Nanobody substitutions against a Marinomonas AbiEi domain protein

The target was the transcriptional regulator AbiEi antitoxin N-terminal domain-containing protein from Marinomonas.

Target sequence: MSEDLLKTFGCVPIQHSSLLAVLHDYKTPNDKIHRWLQQGCLLQVKRGLYVVSPQMSGELWSLPLVANVLYGPSYVSLDYALFYHGLIPEGVVEISSVTTRRSKFYKSDVGRFSYTHLPLPYYSLGIIQVKPAENVSYLMASREKALCDSLLLARNLRVYSVKGLESYLQQDLRLDFYELAQFDIALVKKLAESGTKAALLGLLVTLLESLSC

Starting nanobody, numbered sequentially along the chain: QVQLQESGGGLVQAGESLRLSCAASGGTVSSGTMGWFRQAPGKEREFVASISAGGNTRYAMDFVKGRFTISRDNSKNTLYLQMNSLKPEDTAVYYCAATSDPYGLESPSNYWYWGQGTQVTVSS

Modelled complex:
């Protein structure tokens, strides 16, 4: 019976208030939640936010959806989004996001989540909605935005030429250059105009124009 | 509980093609990465291909990519492996797998759900 209640949440993150609503008939609902946590049926992402374990739900989590709910406003970007879009060969353990708020990091049993600040108006451009299932929808950087975010946030990047940028993308990021030919160059131009590293993103525009010929 | 079931294996002659399918039931896998692995007798399970939730593909080696194509149909909750120009060396049990992990996708240990496998035998 109580296990059936947890299964109804499936693979989506659960606010504490939602658990309390489902447990409205229990005299001590927080004790029930504690027992679920102790039994491993429920996993805590942060105080007040949970997911049902895969063993209980029989479904895969959506880590990007967890990231969106954990700390917002935010969108998944950087290495995670580059991997998701197939631009780099291997993902990392950390689910990386960009936010307009203060940068932050969460370590939990579900995963490691990072949030790095980027300002408006640059922030709002190039965000897409991804809907891989009926009940799963989240915000992620487009492939163009994920690369631009990564370039803006790269520490001590010293690139002054298209050739230098090409070398960085190939050697340091190990980017799949065949995917770059499909980039929306107009979007990258808008991003370059709204960011602080306009010269660097301008080099990216030039590189992309040479690939799309 | 997510359950994966492969089909489409069998006996074929070298140079022929097969299409493997993997149907998912008892849960949704569309949010995760799916992959194909294979295991020849007396050998360890080895990576063949993966496809992310976003549709991006990865192959074990360039010559496998040139002969094998992974795809998925989320409306049918099904994963496919098109295998062309088959060689006797491709003889193995082929396994379907699924995970939410974003890394280590060539390692069997990072996959959470597995099918039972389907035998592919390529005769010379």
């Amino acid at each position: 019976m109580s296990e059936d209640l947890l299964k109804t949440f499936g693979c989506v993150p659960i606010q504490h208030s939602s658990l309390l609503a489902v447990l409205h008939d229990y005299k001590t609902p927080n004790d029930k939640i504690h027992r679920w946590l102790q039994q491993g049926c429920l996993l805590q992402v942060k105080r007040g936010l949970y997911v049902v374990s895969p063993q209980m739900s029989g479904e895969l989590w959506s880590l990007p959806l967890v990231a969106n709910v954990l700390y917002g406003p935010s969108y998944v970007s950087l290495d995670y989004a580059l991997f998701y879009h197939g631009l780099i060969p291997e993902g990392v353990v950390e689910i990386s996001s960009v936010t307009t708020r203060r940068s932050k990091f969460y370590k939990s049993d579900v995963g490691r989540f990072s949030y790095t600040h980027l300002p408006l108006p640059y922030y709002s451009l190039g965000i897409i909605q991804v809907k891989p299932a009926e009940n799963v929808s989240y915000l992620m950087a487009s492939r163009e935005k994920a690369l631009c975010d990564s370039l803006l946030l790269a520490r001590n990047l010293r690139v002054y030429s298209v050739k230098g940028l090409e070398s960085y993308l190939q050697q340091d990021l190990r980017l799949d250059f065949y995917e770059l030919a499909q980039f929306d160059i107009a979007l990258v131009k808008k991003l370059a105009e709204s960011g602080t590293k306009a010269a660097l993103l301008g080099l990216l525009v030039t590189l992309l124009e040479s690939l799309s010929c | 509980q997510v359950q994966l079931q492969e089909s489409g294996g069998g006996l074929v002659q070298a140079g022929e093609s097969l299409r493997l399918s993997c149907a998912a039931s008892g849960g949704t896998v569309s949010s995760g990465t799916m992959g194909w692995f294979r295991q020849a007798p007396g050998k360890e399970r080895e990576f063949v291909a993966s496809i992310s939730a976003g549709g991006n593909t990865r192959y074990a080696m360039d010559f496998v990519k040139g002969r094998f194509t992974i795809s998925r149909d989320n409306s049918k909750n099904t994963l496919y492996l098109q295998m062309n120009s088959l060689k006797p060396e491709d003889t193995a049990v082929y396994y379907c797998a699924a995970t939410s992990d974003p890394y280590g996708l060539e390692s069997p240990s990072n996959y959470w759900y597995w099918g039972q496998g389907t035998q592919v035998t390529v005769s010379s």

All structures were computed rather than measured, as was each verdict on whether binding improved or worsened.

The first variant, G32D+G54L, was predicted to destabilize the complex greatly compared with the starting design, which served as the baseline. The binder's Gly32 in CDR1 had only grazed target Leu60, and its Gly54 in CDR2 had grazed target Tyr84. The variant gave no reliable pose, so its contacts are unknown. Either site may have lacked room for a side chain, and a carboxylate is generally a poor neighbor for leucine.

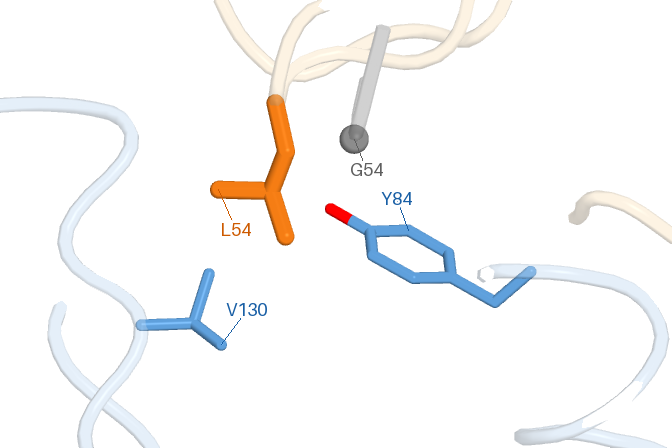
G54L is shown near target Tyr84 and Val130, with the old side chain in gray, the new one in orange and target residues in blue. The close-ups each come from a single predicted structure, whose polar contacts are dashed; the description keeps to bonds found in a majority of the models.

G27L+G104A gave a large predicted destabilization. Binder Gly27 in CDR1 had lightly touched target Gly58 and Glu59, while Gly104 in CDR3 had made no lasting contact. The variant could not be placed with confidence. Glycine allows backbone angles that other residues resist, so a change in loop shape is one possible cause.

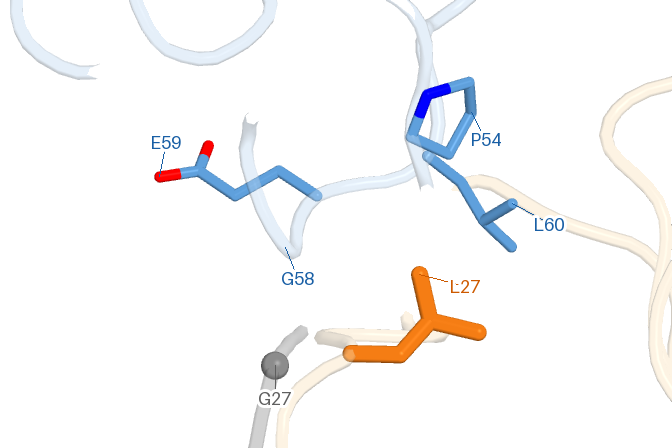
G27L is drawn with target Pro54, Gly58, Glu59 and Leu60.

With R58N+T99E, the complex was predicted to be strongly destabilized. Binder Arg58 in CDR2 had hydrogen bonded to the backbone of target Pro89 and formed a salt bridge with Glu90, and Thr99 in CDR3 had brushed target Leu60. No dependable pose emerged. Asparagine lacks arginine's reach and charge, and glutamate would bring a charge near a hydrophobic residue, so either could have been responsible.

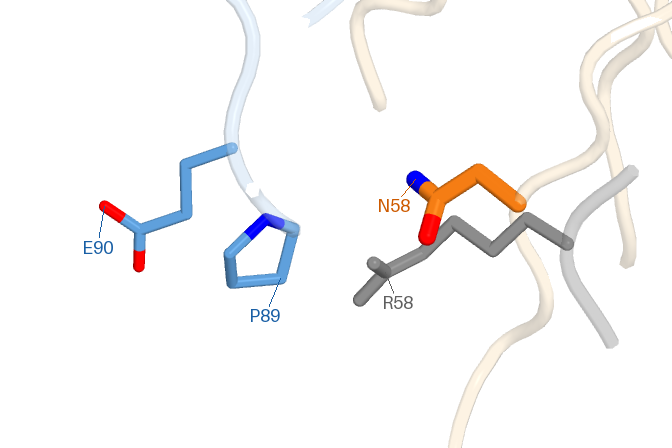
R58N appears beside target Pro89 and Glu90.

T28V+A98L was predicted to destabilize the complex severely. Binder Thr28 in CDR1 had made glancing contact with target Glu59, Leu60 and Ala133, as had Ala98 in CDR3 with Leu60. Greasier side chains might seem suited to that leucine, but the variant had no trustworthy pose, and the faint original contacts do not explain why.

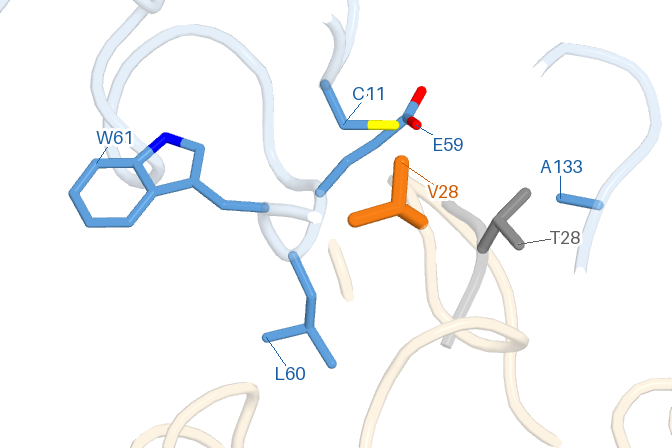
T28V, laid onto the baseline pose, is shown with target Glu59, Leu60, Trp61 and Ala133.

For G54T+N56T, both in CDR2, the prediction was a destabilized complex. Binder Asn56 had hydrogen bonded to the backbone of target Tyr84 and rested against His85 and Gly86, with binder Gly54 just reaching Tyr84. The variant's placement was uncertain. Threonine branches close to the backbone, so it may have crowded position 54 or failed to reproduce the amide's bond at 56.

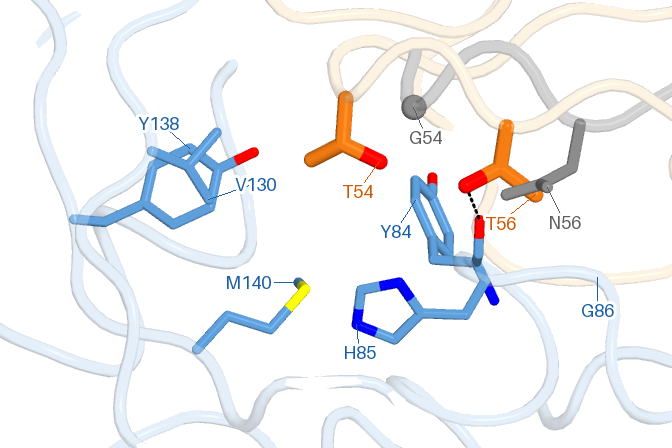
N56T and G54T are pictured with target Tyr84, His85 and Gly86.

P102A+Y113F, both in CDR3, was predicted to stabilize the complex greatly and became the baseline. Binder Pro102 had lain against target Leu63, Tyr80 and Val92, whereas Ala102 met Phe83 and formed a backbone-to-backbone hydrogen bond with Val92. Alanine has the backbone NH that proline lacks, which plausibly allowed this. Binder Phe113 kept the tyrosine's contact with target Leu60 and added Pro54, Gly58 and Glu59. Elsewhere, binder Ser31, Ser52 and Ala53 gained contacts with target Pro132, Phe83 and Tyr84 respectively, while binder Leu105 left Phe83. Either substitution could have driven the gain.

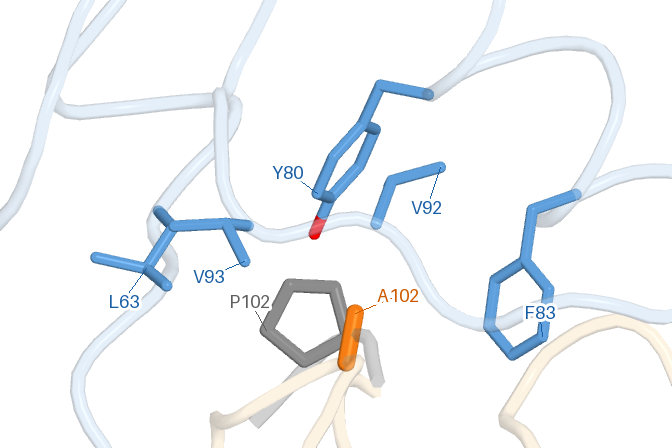
P102A is shown among target Leu63, Tyr80, Phe83 and Val92.

S52G+F113Y brought a large predicted stabilization and was carried forward. Binder Ser52 in CDR2 had touched target Phe83, but Gly52 made no steady contact. The restored binder Tyr113 lay against target Gly58, Glu59 and Leu60 and hydrogen bonded to the backbones of Pro54 and Glu59, presumably helped by its hydroxyl. Binder Ser30, Ser31 and Asn56 settled against target Pro132, Ser62 and Tyr84 respectively, as some neighboring contacts disappeared. Since the starting design had Tyr113 without those bonds, its fit probably depended on the remaining substitutions, S52G and P102A.

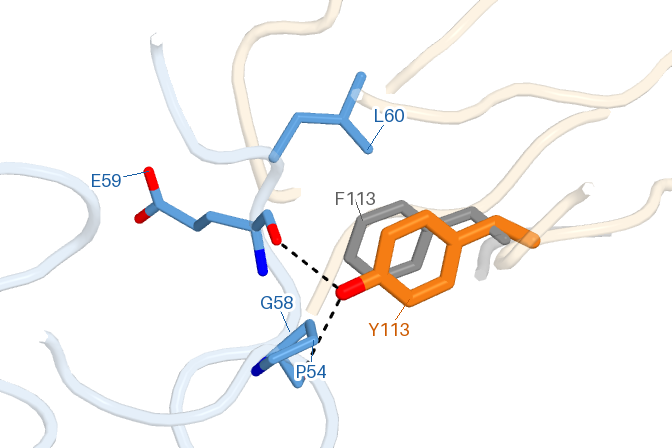
F113Y is drawn next to target Pro54, Gly58, Glu59 and Leu60.

The CDR1 pair S31P+G32S was predicted to destabilize the complex markedly against this baseline. Binder Ser31 had leaned on target Ser62, and binder Gly32 had skimmed target Leu60. No convincing pose was found. Adding a proline and removing the adjacent glycine both restrict the backbone, which may have distorted the loop.

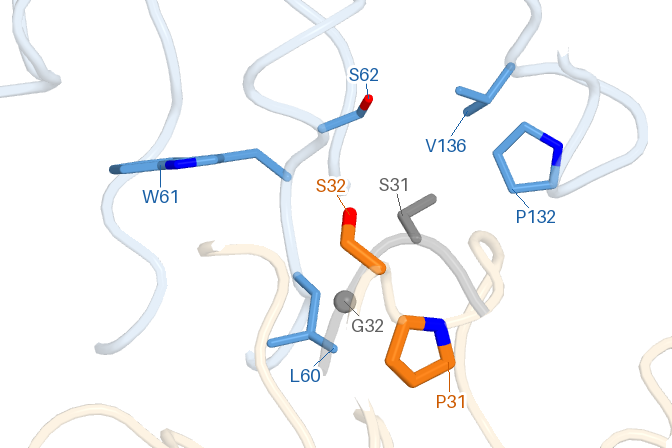
S31P and G32S appear with target Leu60, Trp61, Ser62 and Pro132.

V29D+A102P+W112F led to a large predicted destabilization. Val29 in CDR1 had covered target Leu60, and Trp112 in CDR3 had covered target Pro54, Leu60 and Trp61. Binder Ala102 had sat against target Tyr80 and Phe83 while bonding to Val92. Without a reliable pose, all three substitutions remained suspects, since they put a charge on a hydrophobic patch, removed a backbone NH and shrank an aromatic surface.

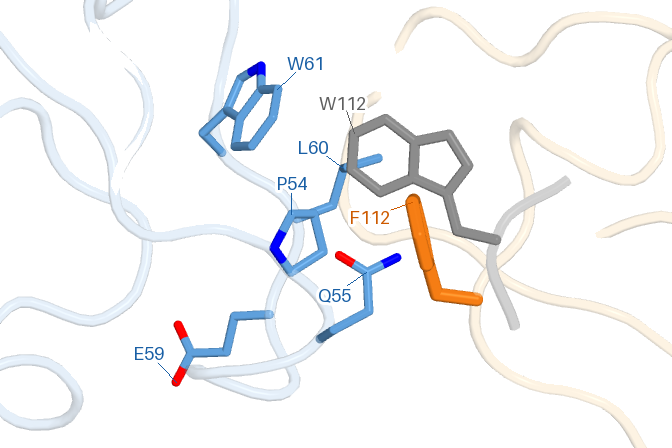
W112F is shown with target Pro54, Leu60 and Trp61.

S31G+G104D was predicted to destabilize the complex strongly. Where binder Ser31 had packed against target Ser62, Gly31 only grazed Trp61 and Ser62. Binder Asp104 just reached target Gly91 and Val92, and binder Val2 gained packing against target Gly58. Looser CDR1 contact may have been costly, as may the loss of a flexible glycine in CDR3.

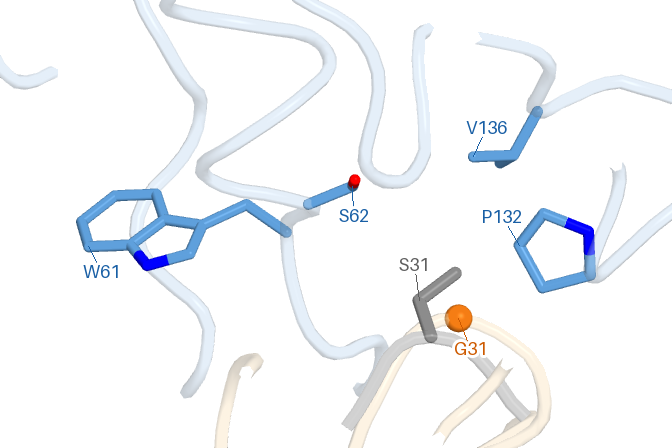
S31G is pictured near target Trp61, Ser62, Pro132 and Val136.

For S30G+G32P+S100M, a severe destabilization was predicted. Ser30 in CDR1 and Ser100 in CDR3 had nestled against target Pro132 and Trp61 respectively, each hydrogen bonding to its partner's backbone. The variant could not be positioned reliably. It lacked both hydroxyls and had a rigid proline in place of the glycine beside target Leu60, so several causes were plausible.

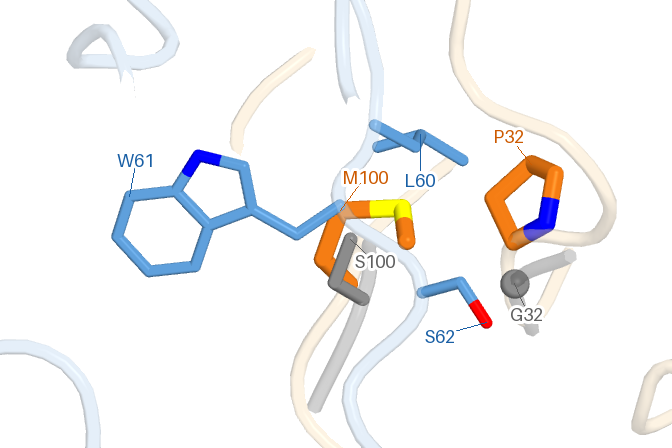
S100M and G32P, laid onto the baseline pose, are drawn with target Leu60, Trp61 and Ser62.

M34L+G55N+D101E was predicted to stabilize the complex, and all three substitutions joined the baseline. These binder positions lie in CDR1, CDR2 and CDR3 respectively, and none had a steady target contact before or after. The contacts therefore do not explain the gain, although an indirect effect on the loops is conceivable.

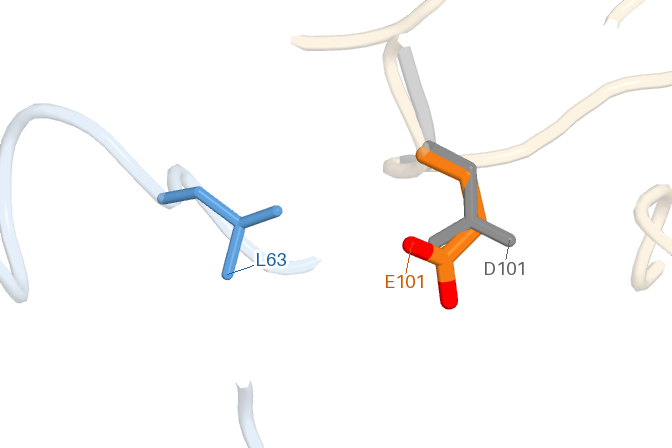
D101E is shown with target Leu63.

With A102P+S109A, the complex was predicted to be greatly destabilized. Binder Pro102 kept alanine's contact with target Tyr80 but lost Phe83 and the backbone hydrogen bond to Val92. Position 109 in CDR3 had no lasting contact as either serine or alanine. Proline was thus the likelier cause, though an indirect effect of S109A was not excluded.

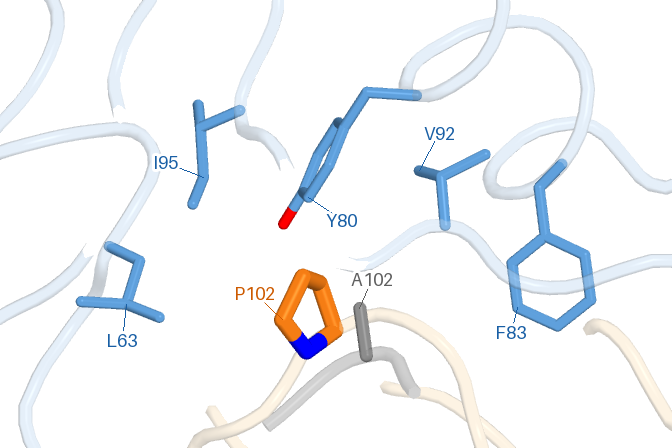
A102P appears among target Tyr80, Phe83 and Val92.

N56I+Y113H was predicted to destabilize the complex by a wide margin. In this baseline, binder Asn56 had bonded to the backbone of target Phe83 and rested on Tyr84, whereas Ile56, with no polar group on its side chain, lay against His85 and Gly86. Binder His113 only brushed target Pro54 and Leu60, losing the tyrosine's hydrogen bonds and packing. Binder Ser30 also stopped packing against target Pro132. New contacts from binder Val2 to target Gly58 and from binder Arg58 to the backbone of target Ile88 evidently did not compensate.

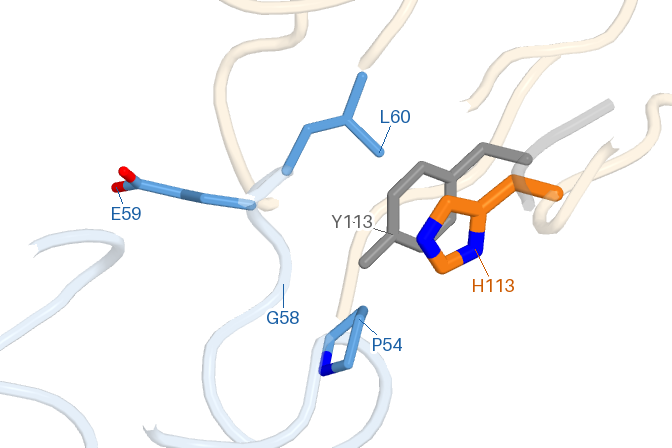
Y113H is drawn beside target Pro54, Gly58, Glu59 and Leu60.

S30Y+Y113V came out as a predicted destabilization. Binder Tyr30 lost the serine's hydrogen bond and scarcely reached target Pro132. Binder Val113 kept only a faint contact with target Leu60, probably being too short to stand in for the ring. Binder Ser100 also lost its packing against target Trp61.

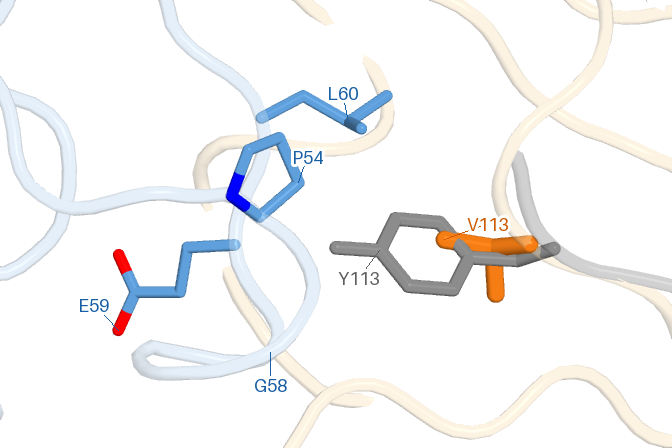
Y113V is pictured with target Pro54, Gly58, Glu59 and Leu60.

S30Y+S100V was also predicted to destabilize the complex. This time binder Tyr30 lay against target Pro132 and Ala133, and binder Val100 met target Leu60 instead of Trp61. Both serine hydrogen bonds to the target backbone were gone, along with the packing of binder Tyr113 against target Glu59. The new nonpolar contacts apparently did not make up for those losses.

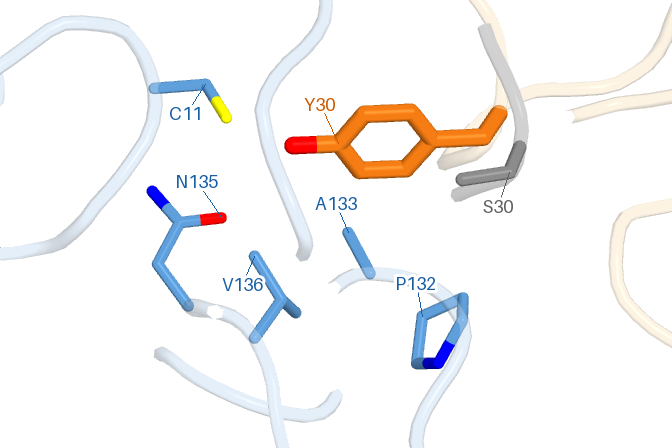
S30Y is shown near target Pro132, Ala133 and Val136.

The CDR3 variant S100T+A102V+Y113R gave a large predicted destabilization. Binder Thr100 looked well accommodated, touching target Leu60 and Trp61 and hydrogen bonding to the latter. Binder Val102 still met target Tyr80 and Phe83 but lost the Val92 bond despite having a backbone NH, which suggests that size mattered too. Binder Arg113 only skimmed target Pro54 and Gln55. Binder Tyr103 and Leu105 lost their packing against target Val92 and Phe83 respectively, as if the loop had shifted.

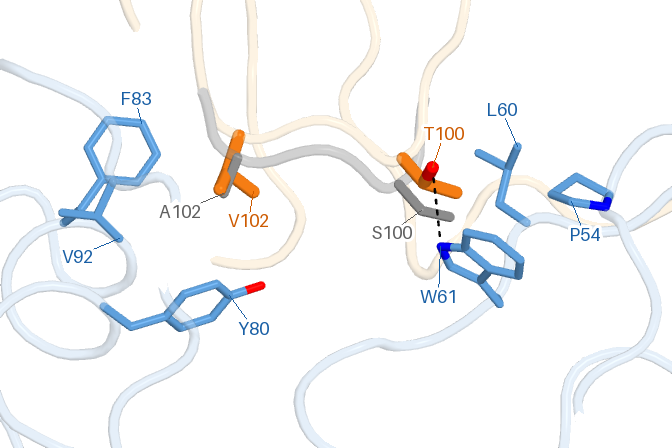
A102V and S100T appear with target Leu60, Trp61, Tyr80, Phe83 and Val92.

G32S+G54H+S100T was predicted to destabilize the complex severely. It replaced the binder glycines beside target Leu60 and Tyr84, as well as the serine bonded to target Trp61, and yielded no credible pose. Every variant that replaced either glycine had the same problem, hinting at tight space or special backbone geometry, though neither was changed alone.

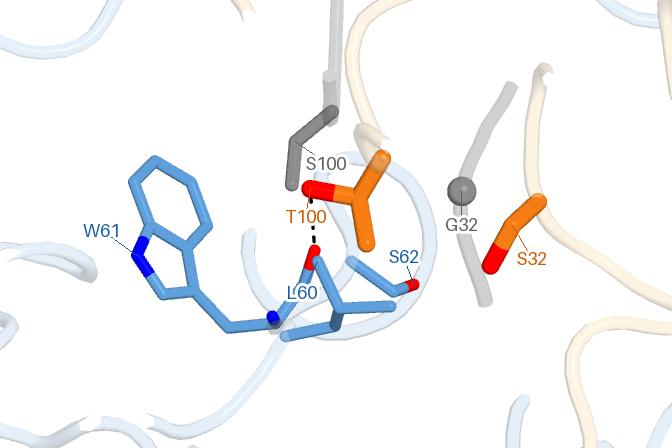
S100T and G32S are drawn near target Leu60, Trp61 and Ser62.

The best design overall was the baseline reached with M34L+G55N+D101E. It differed from the start by M34L+S52G+G55N+D101E+P102A, had a confidently modelled interface, and was predicted to form a far more stable complex.

Final nanobody: QVQLQESGGGLVQAGESLRLSCAASGGTVSSGTLGWFRQAPGKEREFVASIGAGNNTRYAMDFVKGRFTISRDNSKNTLYLQMNSLKPEDTAVYYCAATSEAYGLESPSNYWYWGQGTQVTVSS

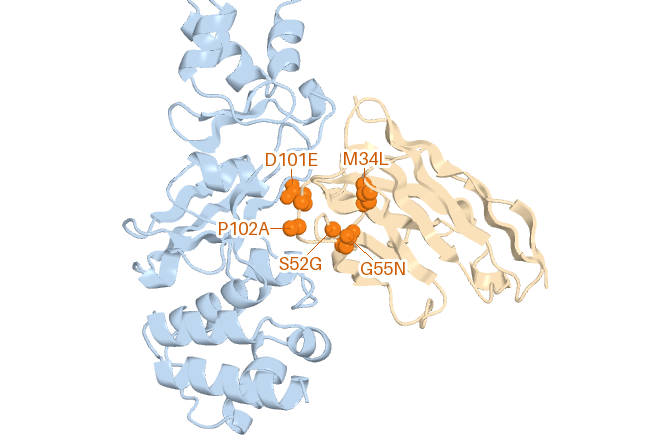
The whole final complex is shown with the target in pale blue, the binder in pale orange and the side chains that differ from the start as orange spheres.

The predictions favored a binder that hydrogen bonds to this target's exposed backbone while covering the hydrophobic residues nearby. Around target Leu60, that meant nonpolar Val29, a large aromatic Trp112 and Tyr113 on the binder, with its framework Val2 bonded to target Gly58. Phenylalanine at 113 appeared in a favorable variant, whereas histidine, valine and arginine made little contact. Around target Tyr80, Phe83 and Val92, the favored binder had a small Ala102 with a free backbone NH, supported by hydrophobic contacts from Tyr103 and Leu105. The binder's polar Ser30, Asn56, Arg58 and Ser100 bonded to the backbones of target Pro132, Phe83, Pro89 and Trp61 respectively, and its Ser31 rested on target Ser62.

The predictions disfavored proline or valine at binder position 102, acidic residues near target Leu60, and trading the hydrogen-bonding side chains for nonpolar bulk. They also went against replacing binder Gly27, Gly32, Gly54 or Gly104. Because every variant combined substitutions, these preferences for single positions remain inferences.